The binder covers a patch of strands and loops on a DUF1579 domain-containing protein from Actinomycetota, a surface where greasy side chains mingle with acidic and basic ones. All the structures and changes in binding that follow are computed, and none has been measured.

The target: MTTNPALQPLEFLVGDWEMDLFNAEFLPDPETRVRGSATFAWVEQGAALVMRQGDNATWIIGRDDSADDFHVLYSDDRGVSRVYRMTFDGHRWTLQRNTAEFSQRFEATIGTEGTTIEGRWEKSFDAGENWQHDFNINYTKTTP

The starting design, an 80-residue minibinder: MTEEELEERIRELYEEMKRLVREIFADPDSPDVPGKIEELRRLSHEMADLARQSGRSKSEDMFRFVDFVFFQVLPALRGR

Computed backbone of the complex, before any changes:
């Protein structure tokens, strides 16, 4: 990777992943799993990492030269566009988006082989003073 | 539409979408499932439009649920 070495630690994400979602309010019980897929790939020779979620949503992950963390542009086919701040320290992967009335964050732990991710989304209605559970999501890499 | 009317409509859509998801998982092999998935898609687009009209973050809890339904549940049911 030659164009943005700050993204090199994200190499483990490259490839195909199965997503399992559970413990969401709208699901009928805790045993219910909703399965999805994601594919991560480099663009611009490593200047950004792009994730395709299913066939209708995209994350573009990058890092501004003057920033301490990563940013993510989320877009989908409904015309939704959102910006999240992202951090990664080798073991923990987080995303966060703050607004005055509704904030979102994702926290996940990366398995030692880099092929499993166990994560959780949380929500806050008071600008991050209090966080409550939203749902769990696990990623399992499907490319050997 | 007023902000209060938008919020009430978004809340109504949220409850309707929750009902549809529960119905789908209660009988995932039903011949009605593809029609319910299409209804979920339609409602998610309406909710996104209404959230955009509100112009602020107070609709994002409902919008996050819509994103989740649209991107996690619908693909997992694979066109039903």
């Amino acid at each position: 990777m030659t164009t943005n070495p700050a993204l090199q630690p994200l190499e483990f994400l490259v490839g195909d992943w199965e997503m399992d979602l559970f413990n969401a309010e709208f699901l009928p019980d805790p045993e219910t799993r909703v399965r999805g897929s994601a594919t991560f790939a480099w663009v611009e020779q490593g200047a950004a990492l792009v994730m395709r979620q299913g066939d209708n949503a995209t994350w573009i992950i990058g890092r501004d030269d003057s920033a301490d963390d990563f940013h993510v542009l989320y877009s989908d086919d409904r015309g939704v566009s959102r910006v999240y701040r992202m951090t990664f320290d080798g073991h923990r992967w987080t995303l966060q988006r703050n607004t005055a009335e509704f904030s979102q964050r994702f926290e996940a732990t990366i398995g030692t082989e880099g092929t499993t991710i166990e994560g959780r989304w949380e929500k806050s209605f008071d600008a991050g003073e209090n966080w409550q559970h939203d749902f769990n999501i696990n990623y399992t890499k499907t490319t050997p | 539409m007023t902000e209060e009317e938008l919020e009430e409509r978004i809340r109504e859509l949220y409850e309707e979408m929750k009902r549809l998801v529960r119905e789908i998982f209660a009988d995932p092999d039903s011949p009605d499932v593809p029609g319910k998935i299409e209804e979920l898609r339609r409602l998610s687009h309406e909710m996104a439009d209404l959230a955009r009209q509100s112009g602020r973050s107070k609709s994002e809890d409902m919008f996050r649920f819509v994103d989740f339904v649209f991107f996690q549940v619908l693909p997992a049911l694979r066109g039903r």

At the outset, the binder's first helix rests against the target loop from Glu25 to Pro28, its second reaches target Arg78, and its third crosses the strands. Each round mutates the best design so far and is compared with it. Mutated residues are always the binder's, and the partners they touch are the target's.

## Round 1

Problem: Pro75 to Trp and Ala76 to Ser alter the third helix. Pro75 has no steady partner, while Ala76 touches target Val34 and Arg35. Does the variant hold onto the target as well as before?

Solution: Yes, and it is predicted to hold better, so both mutations carry forward. Trp75 lies against target Met19, Gly36, Ser37 and Gln53, and Ser76 retains Val34. The broad indole ring probably covers surface that proline left unused, though neither mutation is tested alone.

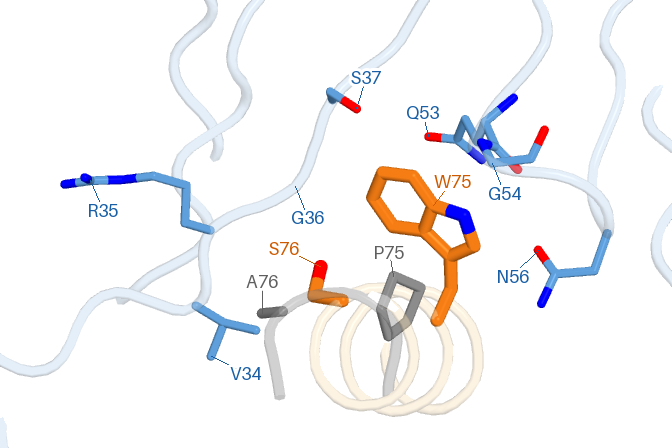
Pro75 to Trp and Ala76 to Ser near target Val34, Gly36 and Gln53, with old side chains gray, new ones orange and target residues blue. Only one of the repeated predictions is pictured each time, with dashes for its possible hydrogen bonds; some don't hold up in repeat predictions, and the text doesn't count them.

## Round 2

Problem: Asp67 touches target Phe102 and sits near the like-charged Asp134; Phe68 rests on target Trp121 and Phe135. Do Asp67 to Leu and Phe68 to Asp raise, lower or preserve binding?

Solution: They lower predicted binding sharply. The variant has no reliable placement on the target, so contacts cannot say why.

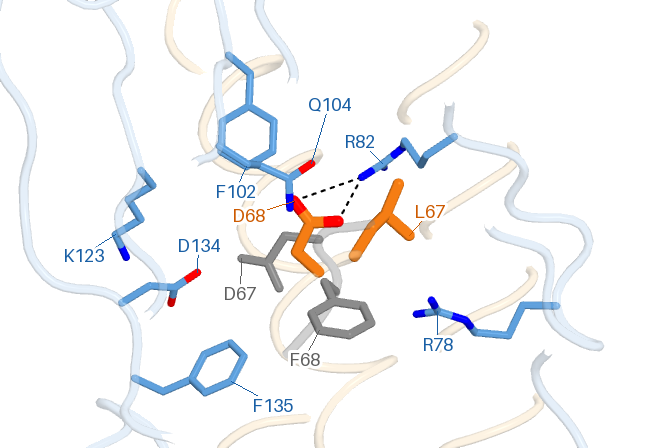
Asp67 to Leu and Phe68 to Asp near target Arg78, Arg82 and Phe135.

## Round 3

Problem: Now try Lys58 to Glu, Val66 to Ala and Phe68 to Asp. Lys58 has no regular partner, Val66's backbone hydrogen-bonds to target Arg78, and Phe68 meets target Trp121 and Phe135. Would you keep this variant?

Solution: Drop it; predicted binding suffers badly. Its placement is again uncertain, and no single mutation can be blamed.

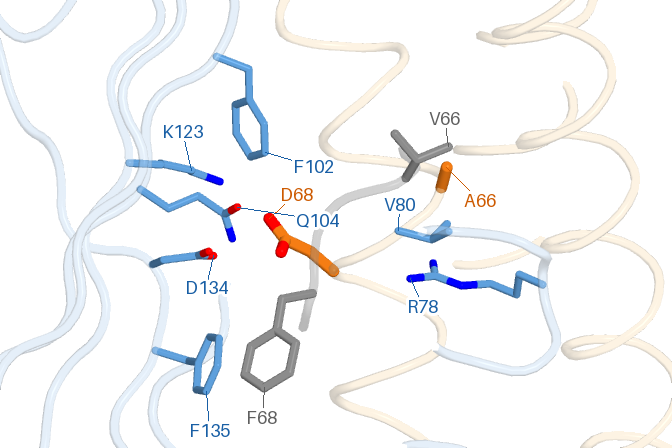
Phe68 to Asp and Val66 to Ala, overlaid on the earlier pose near target Arg78, Val80 and Phe135.

## Round 4

Problem: Val21, in the first helix, touches target Phe26, and Phe68 still meets target Trp121 and Phe135. Do Val21 to Leu and Phe68 to Tyr favour binding?

Solution: They disfavour it in the prediction. Both mutations look conservative, yet no dependable pose emerges to explain the loss.

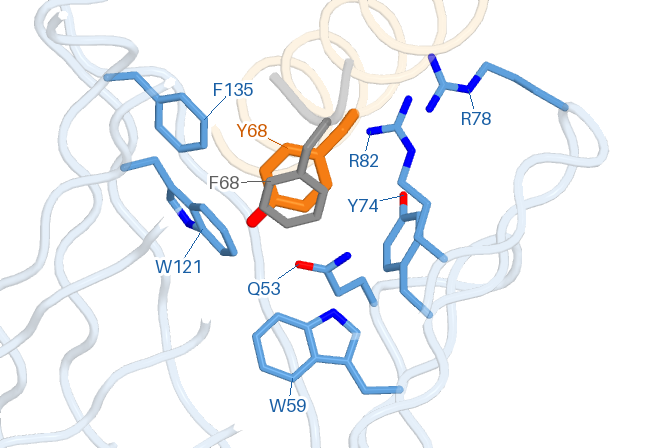
Phe68 to Tyr, overlaid on the earlier pose near target Tyr74, Trp121 and Phe135.

## Round 5

Problem: Judge Val21 to Ile with Arg80 to Trp. Val21 touches target Phe26, and the binder's final residue, Arg80, lies along target Arg35 and hydrogen-bonds to its backbone. Does binding drop?

Solution: No, predicted binding holds about steady, and the best design so far stays. Ile21, branched like valine, retains Phe26. Trp80 finds no lasting partner, suggesting that the terminal contact matters little.

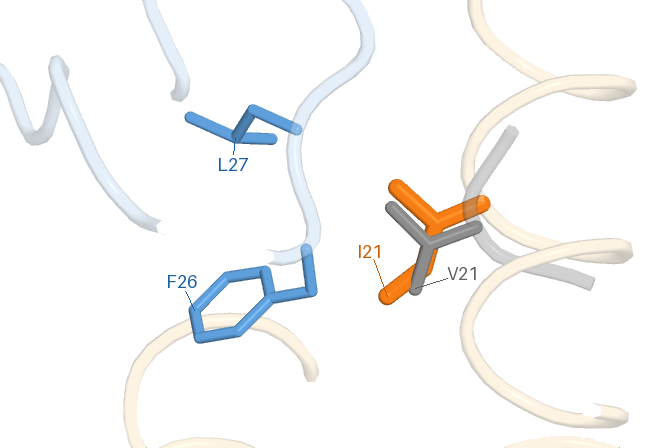
Val21 to Ile beside target Phe26 and Leu27.

## Round 6

Problem: Take Arg41 to Lys, Arg52 to Ser and Phe70 to Leu. In the second helix, Arg41 pairs with target Asp77 and Arg52 hydrogen-bonds to target Arg78's backbone; Phe70 touches target Phe26. Does the variant hold on as well?

Solution: No, it is predicted to hold less well. None of the replacements keeps a steady contact, and binder Trp75 loses target Met19. Shorter side chains may simply fall short in this pose.

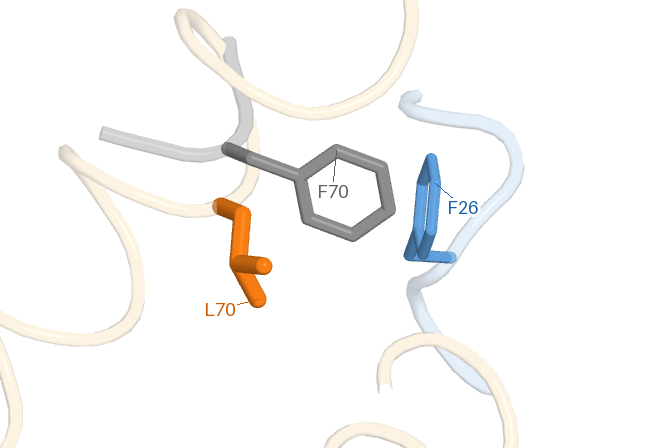
Phe70 to Leu beside target Phe26.

## Round 7

Problem: Gln72 touches target Leu21 and hydrogen-bonds to Gln53, Ser76 meets target Val34, and binder Arg78 pairs with target Asp77. What do Gln72 to Arg, Ser76 to Gly and Arg78 to His do to binding?

Solution: They lower it, by prediction. Without a trustworthy pose we can only guess: arginine may suit the greasy Leu21 poorly, and mostly neutral histidine would weaken the salt bridge.

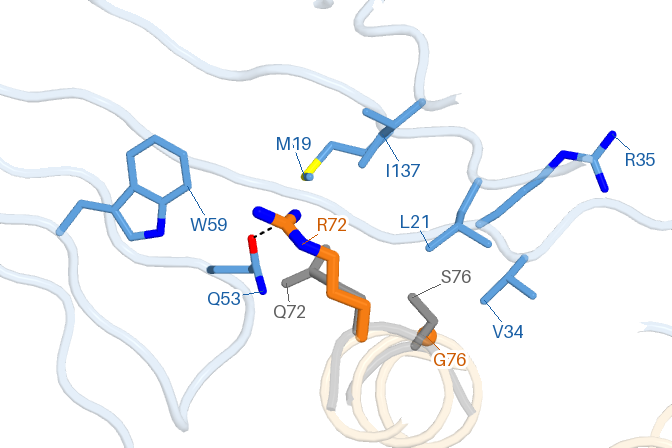
Gln72 to Arg and Ser76 to Gly near target Leu21, Val34 and Gln53.

## Round 8

Problem: Consider Phe63 to Trp, Asp67 to Tyr and Ser76 to Ala. Phe63 touches target Glu101 and Phe102, Asp67 also meets Phe102, and Ser76 meets target Val34. Keep or drop?

Solution: Drop it; predicted binding falls a long way. The pose is unreliable, so crowding between the larger rings near Phe102 is only a conjecture.

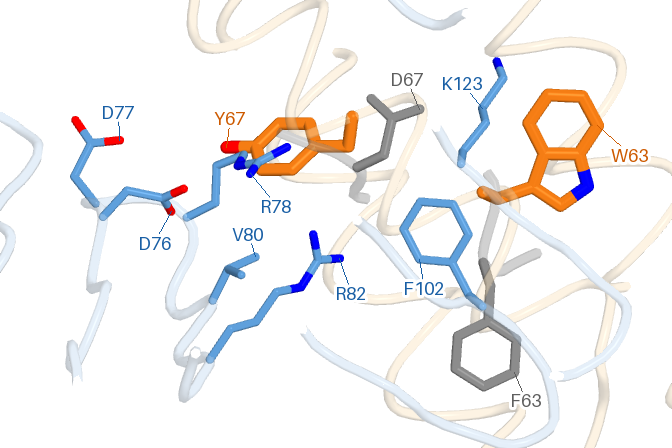
Asp67 to Tyr and Phe63 to Trp, overlaid on the earlier pose near target Arg78, Arg82 and Phe102.

## Round 9

Problem: Tyr14, in the first helix, hydrogen-bonds to target Glu25, while Phe65 has no steady partner. Do Tyr14 to Asn and Phe65 to Gln favour binding?

Solution: They are predicted to disfavour it. Asn14 loses the hydrogen bond, probably for lack of reach, and Gln65 only grazes target Glu25 and Phe26.

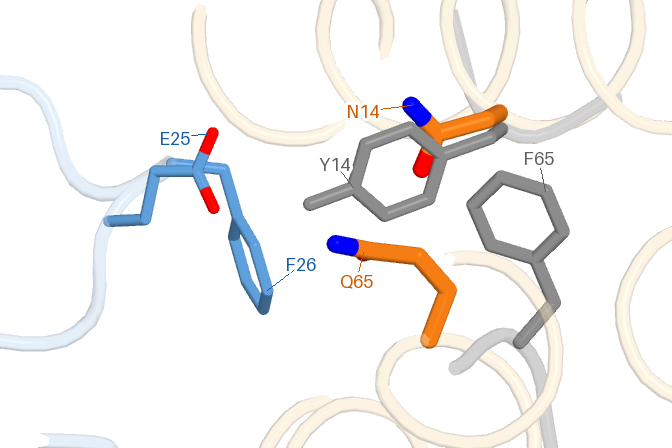
Phe65 to Gln and Tyr14 to Asn near target Glu25 and Phe26.

## Round 10

Problem: Judge Ser57 to Thr, Phe68 to Asp and Gln72 to Phe. Ser57 has no regular partner, Phe68 rests on target Trp121 and Phe135, and Gln72 meets target Leu21 and Gln53. Does binding drop?

Solution: No, predicted binding climbs greatly, and this becomes the best design so far. The binder shifts, and its second helix leaves target Arg78. Asp68 forms salt bridges with target Arg78 and Arg82 and hydrogen-bonds to Gln104. Phe72 nestles among target Met19, Leu21, Val34 and Ile137, while Thr57 stays free.

Notice that Asp68 also appears in the losing variants of rounds 2 and 3. Its value seems to depend on its companions: perhaps Phe72 supplies a greasy anchor that lets the acid settle by the arginines.

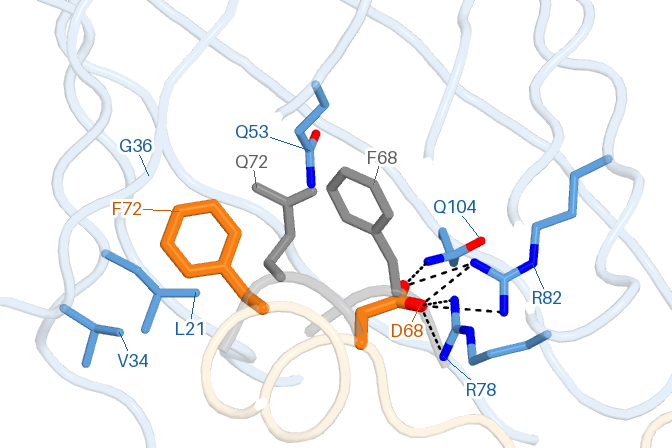
Gln72 to Phe and Phe68 to Asp near target Leu21, Val34, Arg78 and Arg82.

## Round 11

Problem: Next come Val66 to Glu, Asp67 to Glu and Asp68 to Trp. The backbones of Val66 and Asp67 hydrogen-bond to target Arg78, and Asp68 pairs with target Arg78 and Arg82. Does the variant hold on as well?

Solution: No, its predicted hold is far weaker. The binder moves, and Trp68 merely brushes Arg78. Glu66 pairs with target Arg82 and Glu67 with Lys123, but these bridges apparently cannot replace Asp68's.

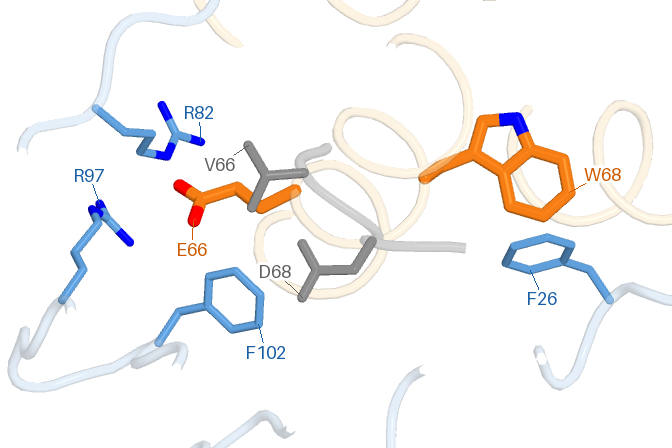
Asp68 to Trp and Val66 to Glu near target Phe26, Arg82 and Arg97, with the old binder overlaid on the new pose.

## Round 12

Problem: Glu60 only skims target Glu101, and Met62 has no steady partner. Do Glu60 to Asn and Met62 to Pro raise, lower or preserve binding?

Solution: They lower predicted binding steeply. Neither replacement engages the target, and binder Phe63 loses target Phe102 and Phe125. Proline lacks the backbone hydrogen a helix needs and may distort this stretch.

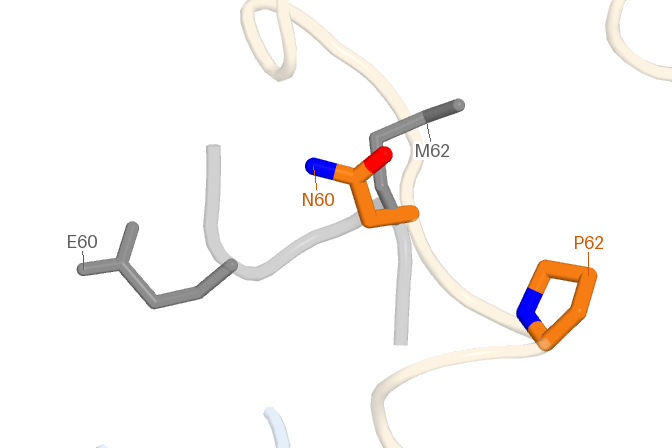
Glu60 to Asn and Met62 to Pro, with the old binder overlaid on the new pose and no target residue close enough to draw.

## Round 13

Problem: Try Val69 to Leu, Phe71 to Met and Phe72 to Leu. Val69 touches target Leu21 and Phe26, Phe71 lies against target Asn56, Asp76 and Arg78, and Phe72 occupies the Leu21 and Val34 patch. Would you keep the variant?

Solution: Drop it; predicted binding suffers heavily. The pose changes: Met71 moves to target Leu21 and Phe26, Leu72 meets just Phe26, and Leu69 grazes Arg78. All remain hydrophobic, so shape probably matters too.

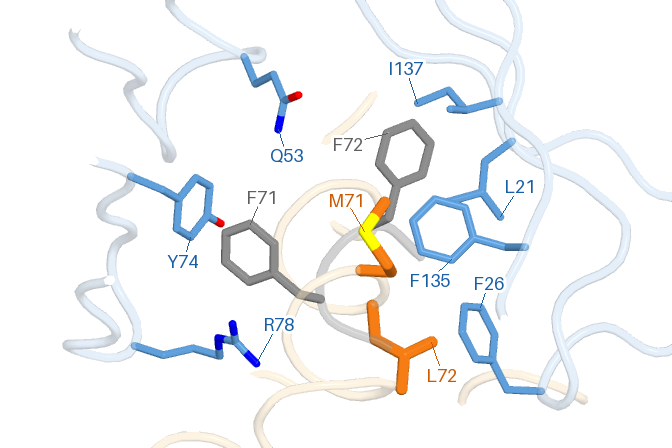
Phe72 to Leu and Phe71 to Met near target Leu21, Phe26 and Arg78.

## Round 14

Problem: Lys18 pairs with target Glu25 and, like Val21, touches Phe26; Glu60 skims target Glu101. Do Lys18 to Leu, Val21 to Trp and Glu60 to Ile favour binding?

Solution: They strongly disfavour it in the prediction. Leu18 cannot form the salt bridge, and Ile60 finds no partner. Trp21 retains Phe26, but its bulk may contribute to a shift that separates the first helix from target Pro28.

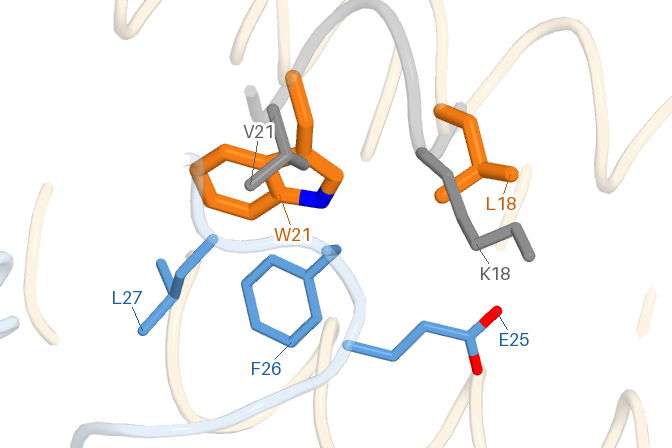
Lys18 to Leu and Val21 to Trp beside target Glu25, Phe26 and Leu27.

## Round 15

Problem: Judge Phe63 to Met, Asp67 to Glu and Phe71 to Val. Phe63 touches target Phe102 and Phe125, Asp67's backbone bonds to target Arg78, and Phe71 spans target Asn56, Ala57, Asp76 and Arg78. Does binding drop?

Solution: Yes, predicted binding drops far. Met63 keeps its partners, but the small Val71 loses Asn56 and Ala57. Glu67 gains target Lys123 while approaching Asp134. Lost packing and repulsion between acids may both contribute.

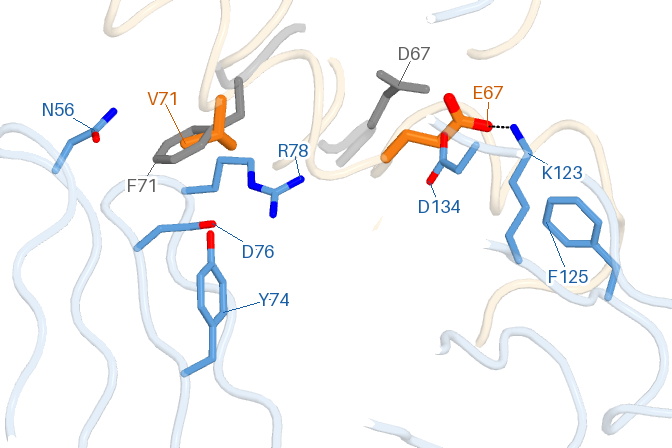
Phe71 to Val and Asp67 to Glu near target Asn56, Arg78, Lys123 and Asp134.

## Round 16

Problem: Consider Phe25 to Leu, Asp61 to Glu and Asp68 to Glu. Phe25 covers target Leu27, Pro28, Thr32 and Val34, Asp61 is free, and Asp68 pairs with target Arg78 and Arg82. Does the variant hold on as well?

Solution: No, it is predicted to hold much less well. In a shifted pose, Leu25 meets only target Phe26 and Leu27, and Glu61 touches Phe125. Glu68 trades the arginines for target Lys123, close to Asp134, suggesting that length matters alongside charge.

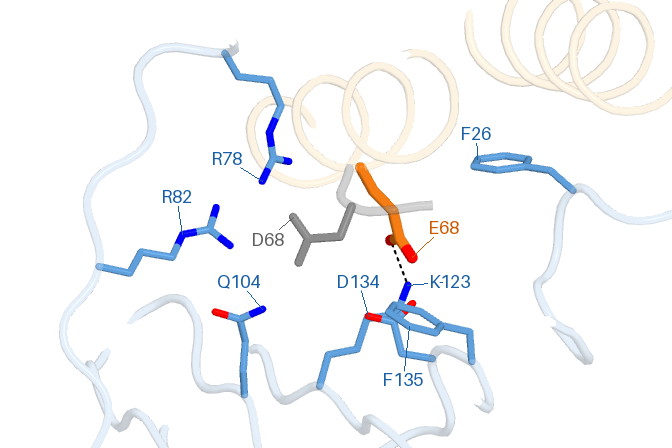
Asp68 to Glu among target Arg78, Arg82, Lys123 and Asp134.

## Round 17

Problem: Glu60 skims target Glu101, Phe70 touches target Phe26, and binder Arg78 pairs with target Asp55. What do Glu60 to Asp, Phe70 to Leu and Arg78 to Glu do to binding?

Solution: They lower predicted binding greatly. Leu70 retains Phe26, while Asp60 and Glu78 lack steady partners. Reversing the charge beside an acidic target loop is a plausible cause.

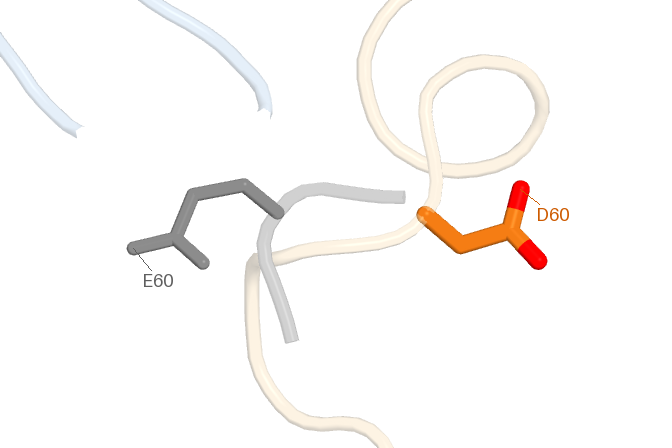
Glu60 to Asp, with the old binder overlaid on the new pose and no target residue near enough to show.

## Round 18

Problem: Pair Phe25 to Leu with Glu60 to Lys. Phe25 covers target Leu27, Pro28, Thr32 and Val34, and Glu60 skims target Glu101. Keep or drop?

Solution: Drop it; predicted binding is much poorer. Lys60 forms no bridge to Glu101, Leu25 only brushes the loop, and binder Arg22 and Ala26 lose Pro28. As in round 16, leucine seems too small to replace the ring.

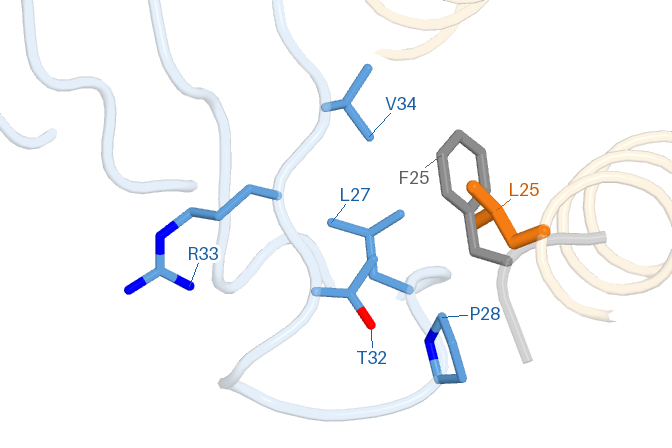
Phe25 to Leu near target Leu27, Pro28, Thr32 and Val34.

## Round 19

Problem: Asp61 has no steady partner, Phe63 touches target Phe102 and Phe125, and Phe70 touches target Phe26. Do Asp61 to Gly, Phe63 to Tyr and Phe70 to Ile favour binding?

Solution: They favour it in the prediction, and all are kept. Tyr63 and Ile70 have no lasting contacts, and Gly61 only grazes target Glu101, Phe102 and Phe125, so their own contacts hardly explain the gain. The shifted pose may: binder Thr57 reaches Glu101, Arg22 meets Leu27, and Tyr14 regains its hydrogen bond to Glu25.

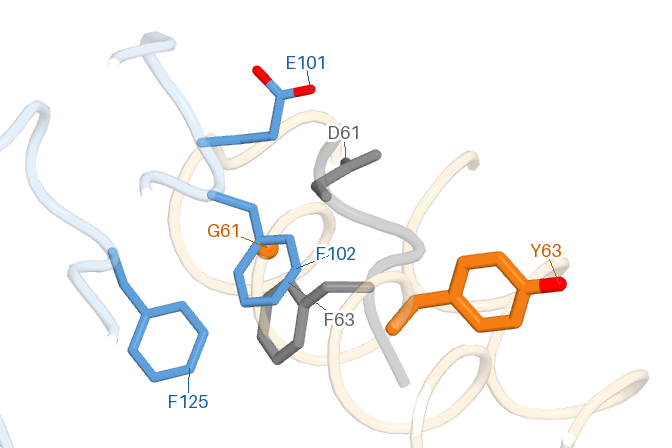
Phe63 to Tyr and Asp61 to Gly near target Glu101, Phe102 and Phe125.

## What the target wants

The best design overall combines the mutations of rounds 1, 10 and 19. It has a confidently modelled interface and is predicted to bind far better than the start.

The final design: MTEEELEERIRELYEEMKRLVREIFADPDSPDVPGKIEELRRLSHEMADLARQSGRTKSEGMYRFVDDVIFFVLWSLRGR

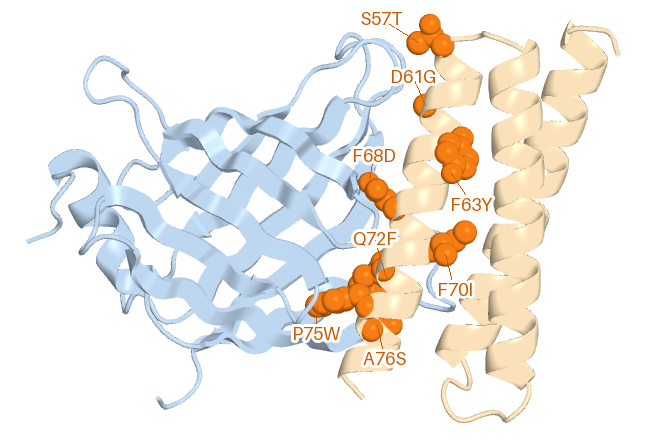
The whole final complex, target pale blue and binder pale orange, with side chains that differ from the start as orange spheres.

Since mutations come in groups, each position's role is inferred. On the binder's third helix, the predictions favour aromatic rings: Phe72 on target Leu21 and Val34, Trp75 over target Met19, Gly36 and Gln53, and Phe71 against target Asn56, Asp76 and Arg78. Alongside Phe72, they favour a short acid, Asp68, facing target Arg78 and Arg82, with Asp67 supporting it. Binder Arg78 and Arg64 supply positive charge to the target's Asp55 and Asp77, and to its Glu101, respectively.

On the first helix, they favour Tyr14 and Lys18 as polar partners for target Glu25, a compact branched residue at position 21 against target Phe26, and the ring of Phe25 over target Leu27 and Pro28.

The predictions argue against replacing the rings at binder positions 25, 71 and 72 with aliphatic side chains, lengthening the acids at 67 and 68, reversing the charge at 78, or putting proline at 62.